# Minibinder variants against an Enterobacterales tail fiber assembly protein

The target was a tail fiber assembly protein from Enterobacterales.

Target sequence: ELNPTKLPKRCLANGEWVFDGKKVSQRAYSAEEMMARAEARKNELLAIAGKAVAPLQDAVDLDMATKEEKALLVDWKKYRVTLNRLDMSVPDIDWPMAPAA

Starting minibinder: LSEEEKAALSKLSPEERERFAKEAFFAFSYSMSDFMYEAKERVQKILREYKLSKEGRKALKDYLAEAREDVKEERSEFVEYLRKVLAVQ

This is the structural model for those sequences.
Amino acid sequence: ELNPTKLPKRCLANGEWVFDGKKVSQRAYSAEEMMARAEARKNELLAIAGKAVAPLQDAVDLDMATKEEKALLVDWKKYRVTLNRLDMSVPDIDWPMAPAA
Amino acid sequence: LSEEEKAALSKLSPEERERFAKEAFFAFSYSMSDFMYEAKERVQKILREYKLSKEGRKALKDYLAEAREDVKEERSEFVEYLRKVLAVQ
């Protein structure tokens, strides 16, 4: 049994705001760069989901899947649907949690 | 706002301050999304690696709830900061 005790200090380095005499800037990233990072994350997560789905789908197709594998397949497919439906045009992205198995 | 910040912001046009505030708000919002993503990743990693008791699962749920409250607080503080930026004469 593990219990994370506390969030790391909310990394003000990634959301830190400094005023340099002309503008406030977040430390290393502009809004455009953050949007690109979000798109890359979505694509990476979709790829991970695809890799997880493939063997589970094969097991189901061959009538070799356990009840647990069928449930996990459903969970991964729901995860992919949610990812594809994310509104990437806004910065408030509610990233779904990947299935645990 | 410090007096130095006020002086520097006074040199900007109202349009420039508004653009500054919008860009800052977008970057901030993405950072908060990243914060929540990372919190969820930590929880998911633990759920993958361990068989948790009822108390352990509750603790992870509480951890995520606390993370969401932290985001609400930071957003509120940040919005207030931006209001001050936009109010500079």

All structures and effects described here were predicted computationally, and none was tested in an experiment.

## Y37N, Y50I and E74D

With Y37N, Y50I and E74D, the binder's predicted affinity fell sharply, and the starting design remained the parent. Binder Tyr37, on helix 2, had rested against target Arg41 and Trp95, whereas Tyr50 had no consistent contact and Glu74 only grazed target Arg10. The variant could not be placed reliably. Losing the aromatic ring was a plausible cause, but the changes were not separated.

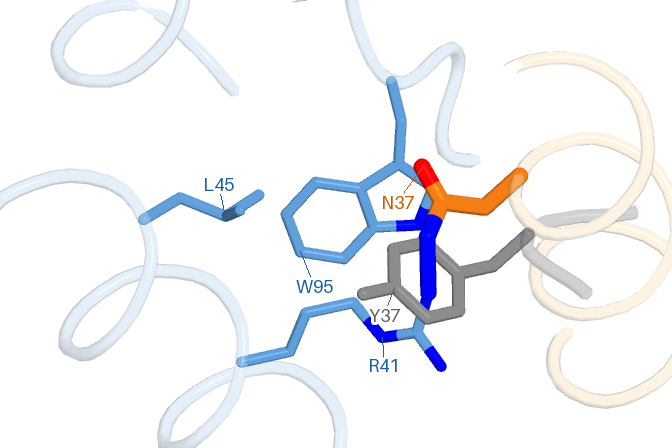
Y37N beside target Arg41, Leu45 and Trp95, with the old side chain in gray, the new one in orange and target residues in blue. Only one of the repeated predictions is pictured each time, with dashes for its possible hydrogen bonds; the description keeps to bonds found in a majority of the models.

## F20V, S33D and Y81I

F20V, S33D and Y81I sent modelled binding far below the parent's and were dropped. Binder Phe20 had lain against target Lys23 and Val24, and Ser33 had hydrogen-bonded to the target backbone at Pro91 and Ile93. Binder Tyr81 had no regular partner. No dependable complex emerged, so the responsible change remained unclear.

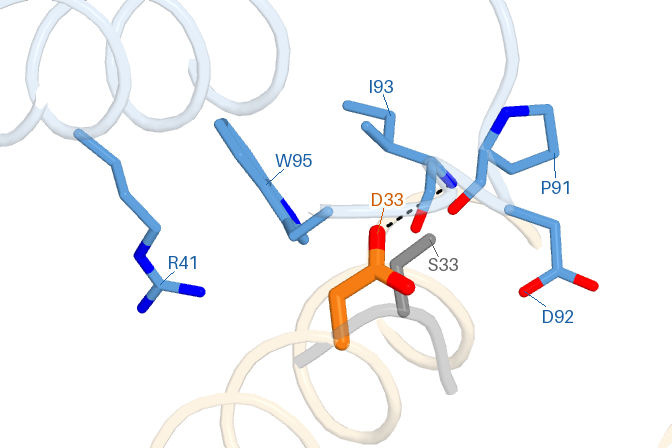
S33D near target Pro91, Asp92 and Ile93.

## F20D, S29G and Q44E

The F20D, S29G and Q44E changes enhanced predicted affinity, and this variant became the parent. As the binder repositioned, residue 20 traded target Lys23 and Val24 for Phe19, and Gly29 kept only a faint contact with target Pro91. Binder Glu44 stayed against target Met97 and Ala98, its hydrogen bond moving from the backbone of Pro99 to that of Ala98.

Binder Ala27 left target Trp17, but binder Glu23 and Tyr30 gained hydrogen bonds to the target backbone at Ala31 and Met88, respectively. The benefit may have come from this new seating of helix 2, with no single change demonstrably responsible.

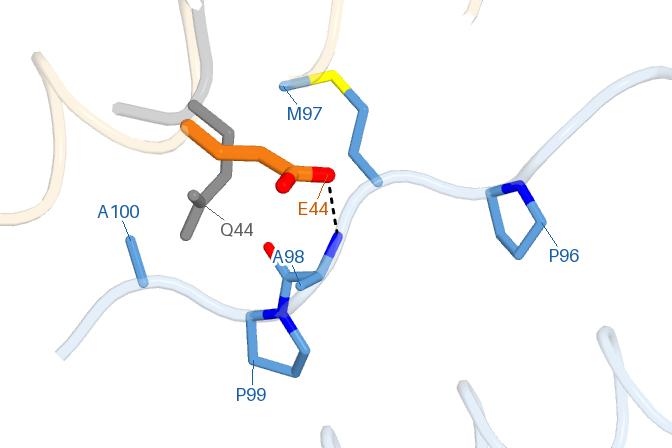
Q44E beside target Met97, Ala98 and Pro99.

## E74D

According to the structural model, E74D greatly decreased binding, and it was not kept. In the parent, Glu74 on helix 3 formed a salt bridge with target Arg10. Aspartate retains the charge but is one methylene shorter. Reduced reach may have mattered in this parent, but the variant had no trustworthy placement, and the result did not establish that the bridge was essential.

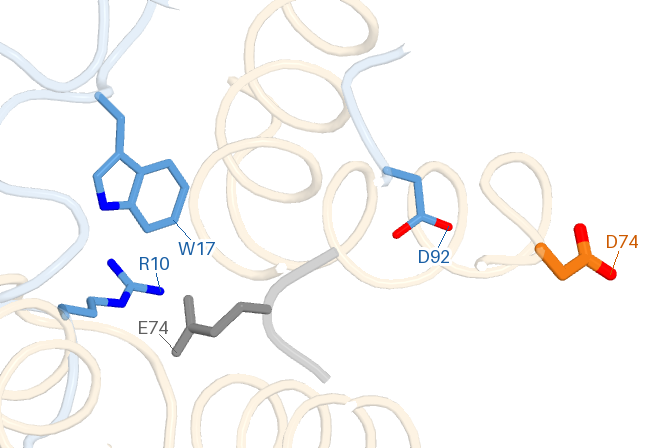
E74D overlaid on the parent's pose, with target Arg10, Trp17 and Asp92.

## Y30F

When the binder carried Y30F, its computed affinity fell, so tyrosine stayed. Binder Tyr30 sat among target Met34, Met35, Val90, Pro91 and Ile93 and hydrogen-bonded to the backbone of Met88. Phenylalanine kept the nonpolar contacts and added target Ala38, but lost that bond. The binder also shifted, breaking the bond from its Ser33 to target Pro91. The hydroxyl probably helped fix the ring's position within this hydrophobic patch.

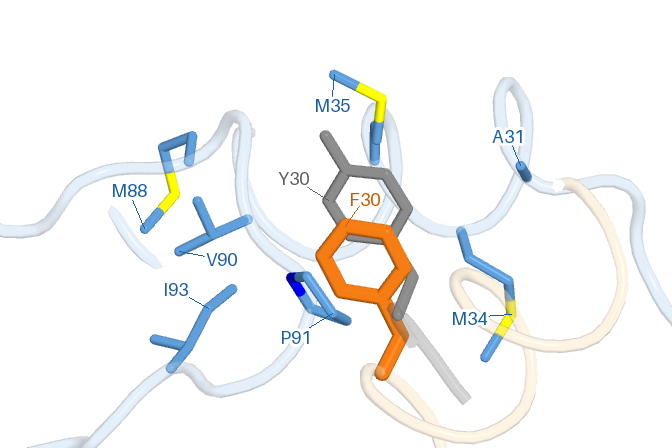
Y30F among target Met34, Met35, Met88, Val90, Pro91 and Ile93.

## Y37F

Y37F moved predicted binding up relative to the parent and was carried forward. Binder Phe37 retained target Arg41 and Trp95 and also reached Leu45. Removing the hydroxyl likely suited a surface formed by leucine, tryptophan and the aliphatic part of arginine. The accompanying shift separated binder Ile46 from target Leu2 and binder Glu74 from target Arg10, so that salt bridge appeared dispensable here.

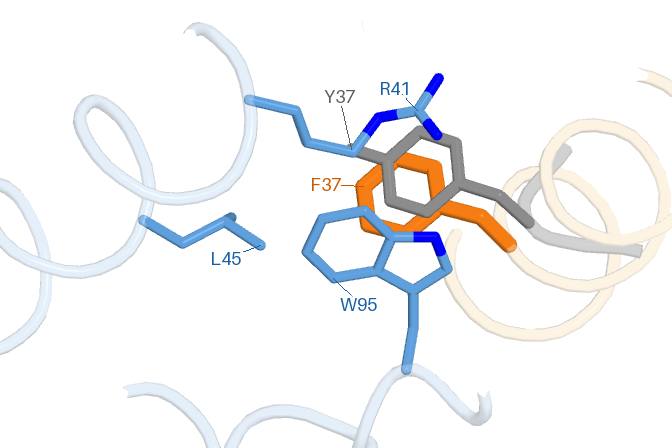
Y37F with target Arg41, Leu45 and Trp95.

## A8S, R17N, A24L and S33D

The combination of A8S, R17N, A24L and S33D reduced modelled affinity and was set aside. Binder positions 8 and 17 had no lasting target contact before or after, while Leu24 picked up target Trp17. Binder Asp33 hydrogen-bonded to the target backbone at Asp92 and Ile93 in place of Pro91, but sat close to the negative side chain of Asp92. Repulsion may have outweighed the added contacts.

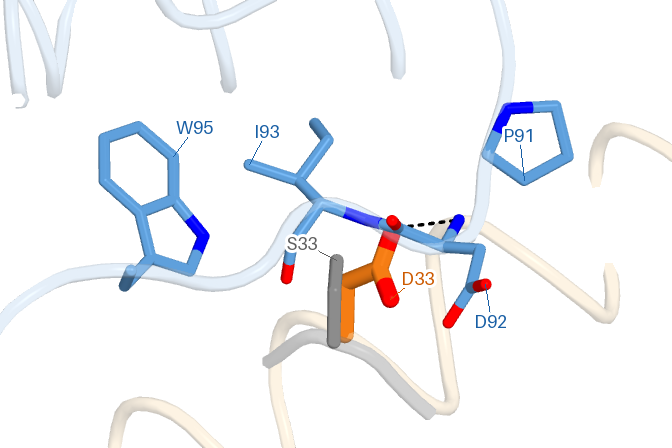
S33D alongside target Pro91, Asp92, Ile93 and Trp95.

## E23N, Y30F and S31A

In the model, E23N, Y30F and S31A decreased binding severely, leaving the parent in place. Binder Asn23 lost the hydrogen bond that glutamate had made to the backbone of target Ala31. Binder Phe30 lost the bond to target Met88 and withdrew from Met35, Val90, Pro91 and Ile93, lying against Met34, Arg37 and Ala38. Binder position 31 gave up only marginal contacts. Weakening neighboring anchors on helix 2 together could explain the size of the drop.

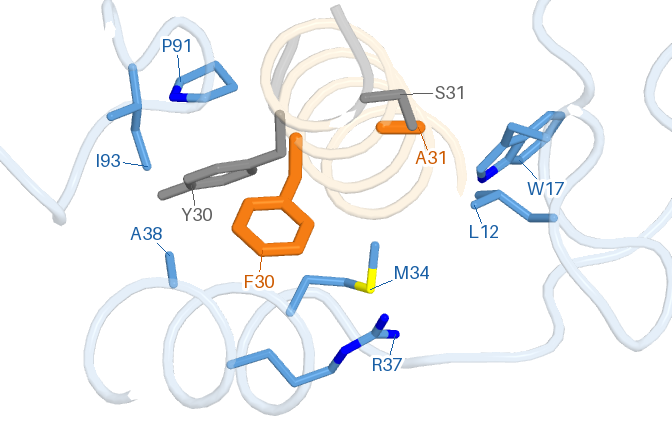
Y30F and S31A near target Trp17, Met34, Arg37 and Ala38.

## E66M

With E66M, the binder's expected affinity fell steeply, and the change was discarded. Binder Glu66, on helix 3, had only brushed target Pro4, and the variant yielded no reliable binding arrangement. So slight a contact did not explain the loss.

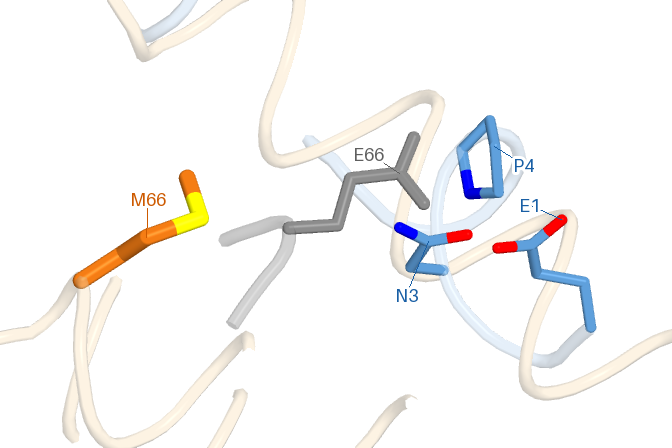
E66M superimposed on the parent's pose, near target Glu1, Asn3 and Pro4.

## E44R

E44R left predicted binding about level with the parent's, and glutamate was retained. Binder Arg44 kept the packing against target Met97 and Ala98 and the hydrogen bond to the Ala98 backbone, adding another to the Pro99 backbone. Binder Ile46 also regained target Leu2. The charge reversal was probably tolerated because these partners were uncharged.

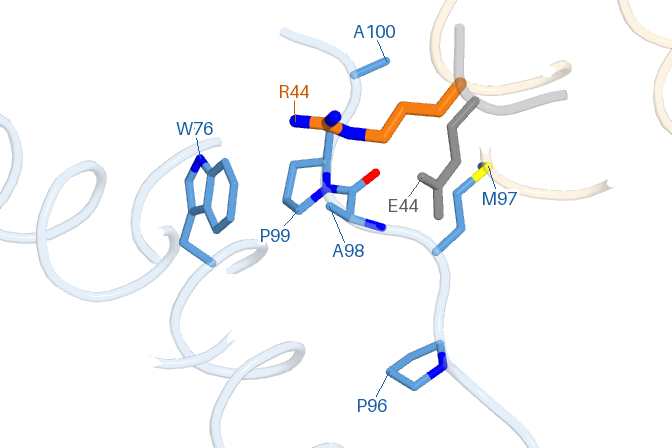
E44R next to target Met97, Ala98 and Pro99.

## F26L, F37K and R68K

The F26L, F37K and R68K changes strongly reduced computed affinity and were not adopted. Binder Lys37 touched the same target residues as phenylalanine, Arg41, Leu45 and Trp95, but replaced a flat ring with a positive charge near the arginine, probably a poor match. Binder Leu26 kept target Pro91 and added Ala31, position 68 remained without a stable partner, and binder Arg48 lost target Ala100.

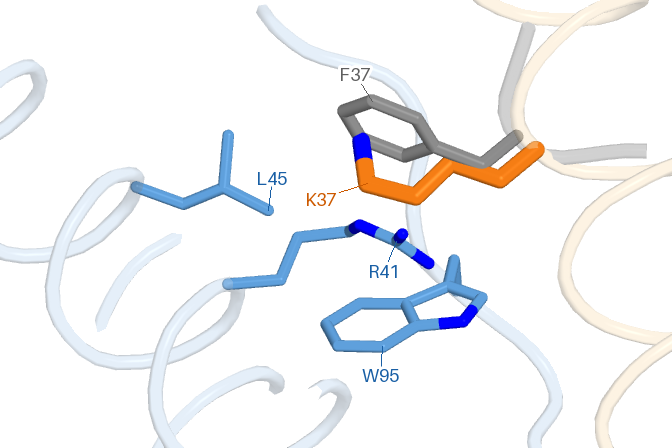
F37K beside target Arg41, Leu45 and Trp95.

## G29V, Y30F and F37Y

According to the model, G29V, Y30F and F37Y decreased binding by a wide margin, and the parent stood. No credible complex was available to inspect. Binder Phe30 and Tyr37 had each been the less favored residue in single-change comparisons. Valine may also have crowded target Pro91 and Asp92, which binder Gly29 had just skimmed.

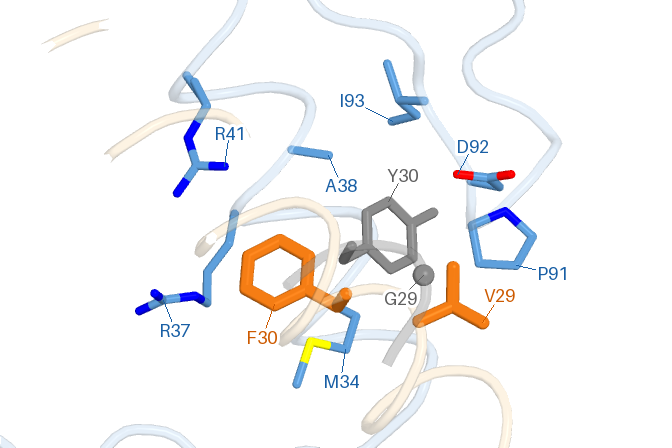
Y30F and G29V near target Met34, Pro91, Asp92 and Ile93.

## D34E, V43F, L47F and L64M

Once the binder carried D34E, V43F, L47F and L64M, its predicted affinity dropped heavily, so none was kept. The longer acid at binder position 34 moved its salt bridge from target Arg41 to Arg37. Binder Phe43 nearly lost target Met97, which Phe47 contacted instead, and position 64 lost its light touch there. Binder Phe28, Ser31 and Phe35 gained target Val24, Val18 and Phe19, respectively, while Arg48 left target Ala100. The larger side chains may have pushed helix 2 into a less favorable position.

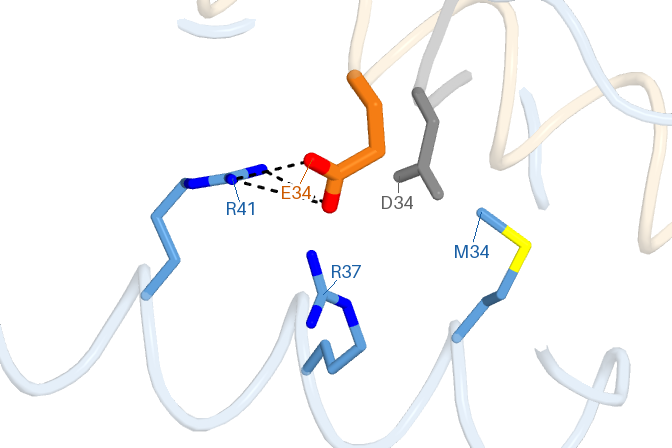
D34E with target Met34, Arg37 and Arg41.

## F26I, A27V, S31M and E74F

F26I, A27V, S31M and E74F raised modelled binding above the parent's, and the variant took its place. Binder residue 26 moved from target Pro91 to Ala31, and Val27 added target Met34 to its Ala31 contact. Binder Met31 reached target Phe19, whereas serine had only grazed Trp17 and Met34. Binder Phe74 had no persistent contact.

Binder Gly29 also formed a backbone-to-backbone hydrogen bond with target Asp92, while Ser33 lost its bond to target Pro91. Better nonpolar packing along helix 2 was a reasonable explanation, though the credit belonged to the set.

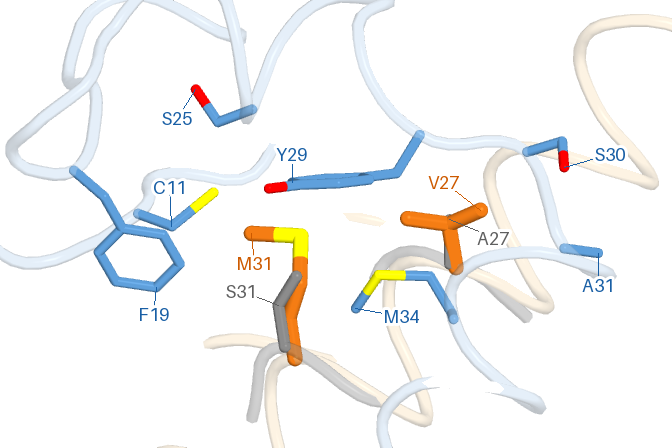
A27V and S31M near target Phe19, Ala31 and Met34.

## Y30I, R48N and E77R

The Y30I, R48N and E77R changes greatly reduced predicted affinity and were rejected. Binder Ile30 kept target Met34, Met35 and Pro91 but lost Ala38, Val90, Ile93 and the Met88 hydrogen bond, suggesting that it was too short to fill the site. The bond from binder Gly29 to target Asp92 also disappeared. Binder Asn48 exchanged packing against target Ala100 for a bond to the Ala101 backbone, and position 77 lost a faint contact with target Leu12. New hydrogen bonds from binder residues 30 and 33 evidently did not compensate.

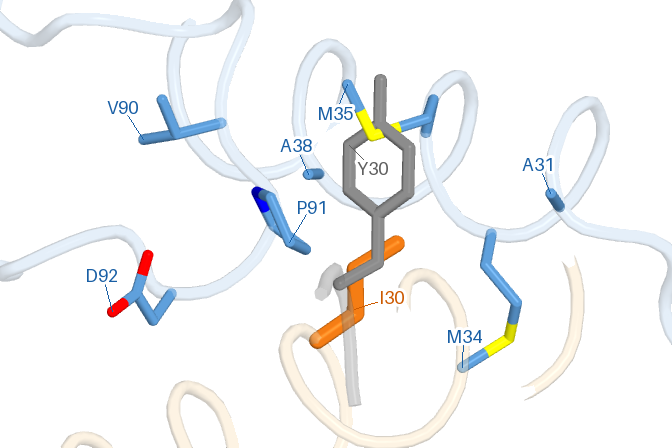
Y30I among target Met34, Met35, Ala38, Val90 and Pro91.

## V27F, G29D and R48Q

The model indicated that V27F, G29D and R48Q decreased binding substantially, and the parent was retained. Binder Asp29 lay against target Pro91 without glycine's backbone bond to Asp92. Binder Phe27 kept target Met34, but it, Glu23 and Ile26 all lost target Ala31. Binder Gln48 left target Ala100 and scarcely reached Pro99. Added bulk at positions 27 and 29 may have displaced this end of the helix, despite new polar contacts from binder Ser33 and Asp34.

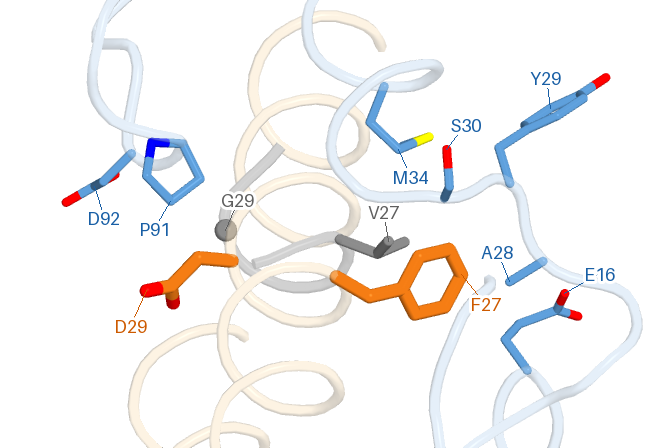
V27F and G29D near target Met34, Pro91 and Asp92.

## Final design

The best design carried F20D, F26I, A27V, S29G, S31M, Y37F, Q44E and E74F. It was predicted to bind far better than the starting design, with a confidently modelled interface.

Final sequence: LSEEEKAALSKLSPEERERDAKEAFIVFGYMMSDFMFEAKERVEKILREYKLSKEGRKALKDYLAEAREDVKEFRSEFVEYLRKVLAVQ

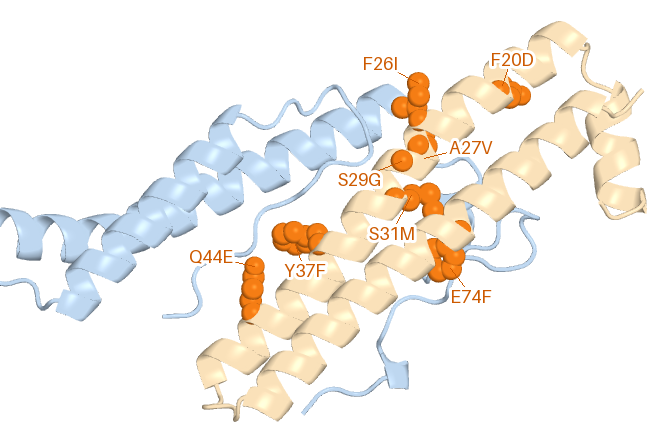
The whole final complex, with the target in pale blue, the binder in pale orange and side chains that differ from the start as orange spheres.

## What the predictions favored

Binder helix 2 carried most of the interface. The clearest preferences, each supported by a single change, were tyrosine at position 30, filling the patch around target Met34 and Pro91 while bonding to the Met88 backbone, and phenylalanine at 37, against target Arg41, Leu45 and Trp95.

Combined changes pointed to medium-sized nonpolar residues at binder positions 26, 27 and 31, glycine at 29, serine at 33, and Glu23 bonding to the backbone of target Ala31. In the final model, binder Asp34, Lys40 and Arg75 paired with target Arg41, Asp94 and Asp92, respectively, while binder Val43 and Arg48 lay against target Met97 and Ala100. Binder position 44 accepted either charge.

The predictions disfavored variants with aspartate at binder position 29 or 33 near target Asp92, lysine or asparagine at 37, or phenylalanine at 27 or at 43 and 47, although all carried other changes too. Every variant that replaced Tyr30 fared worse. E66M and E74D were each costly alone, for reasons the contacts did not settle, so even peripheral changes on helix 3 called for caution.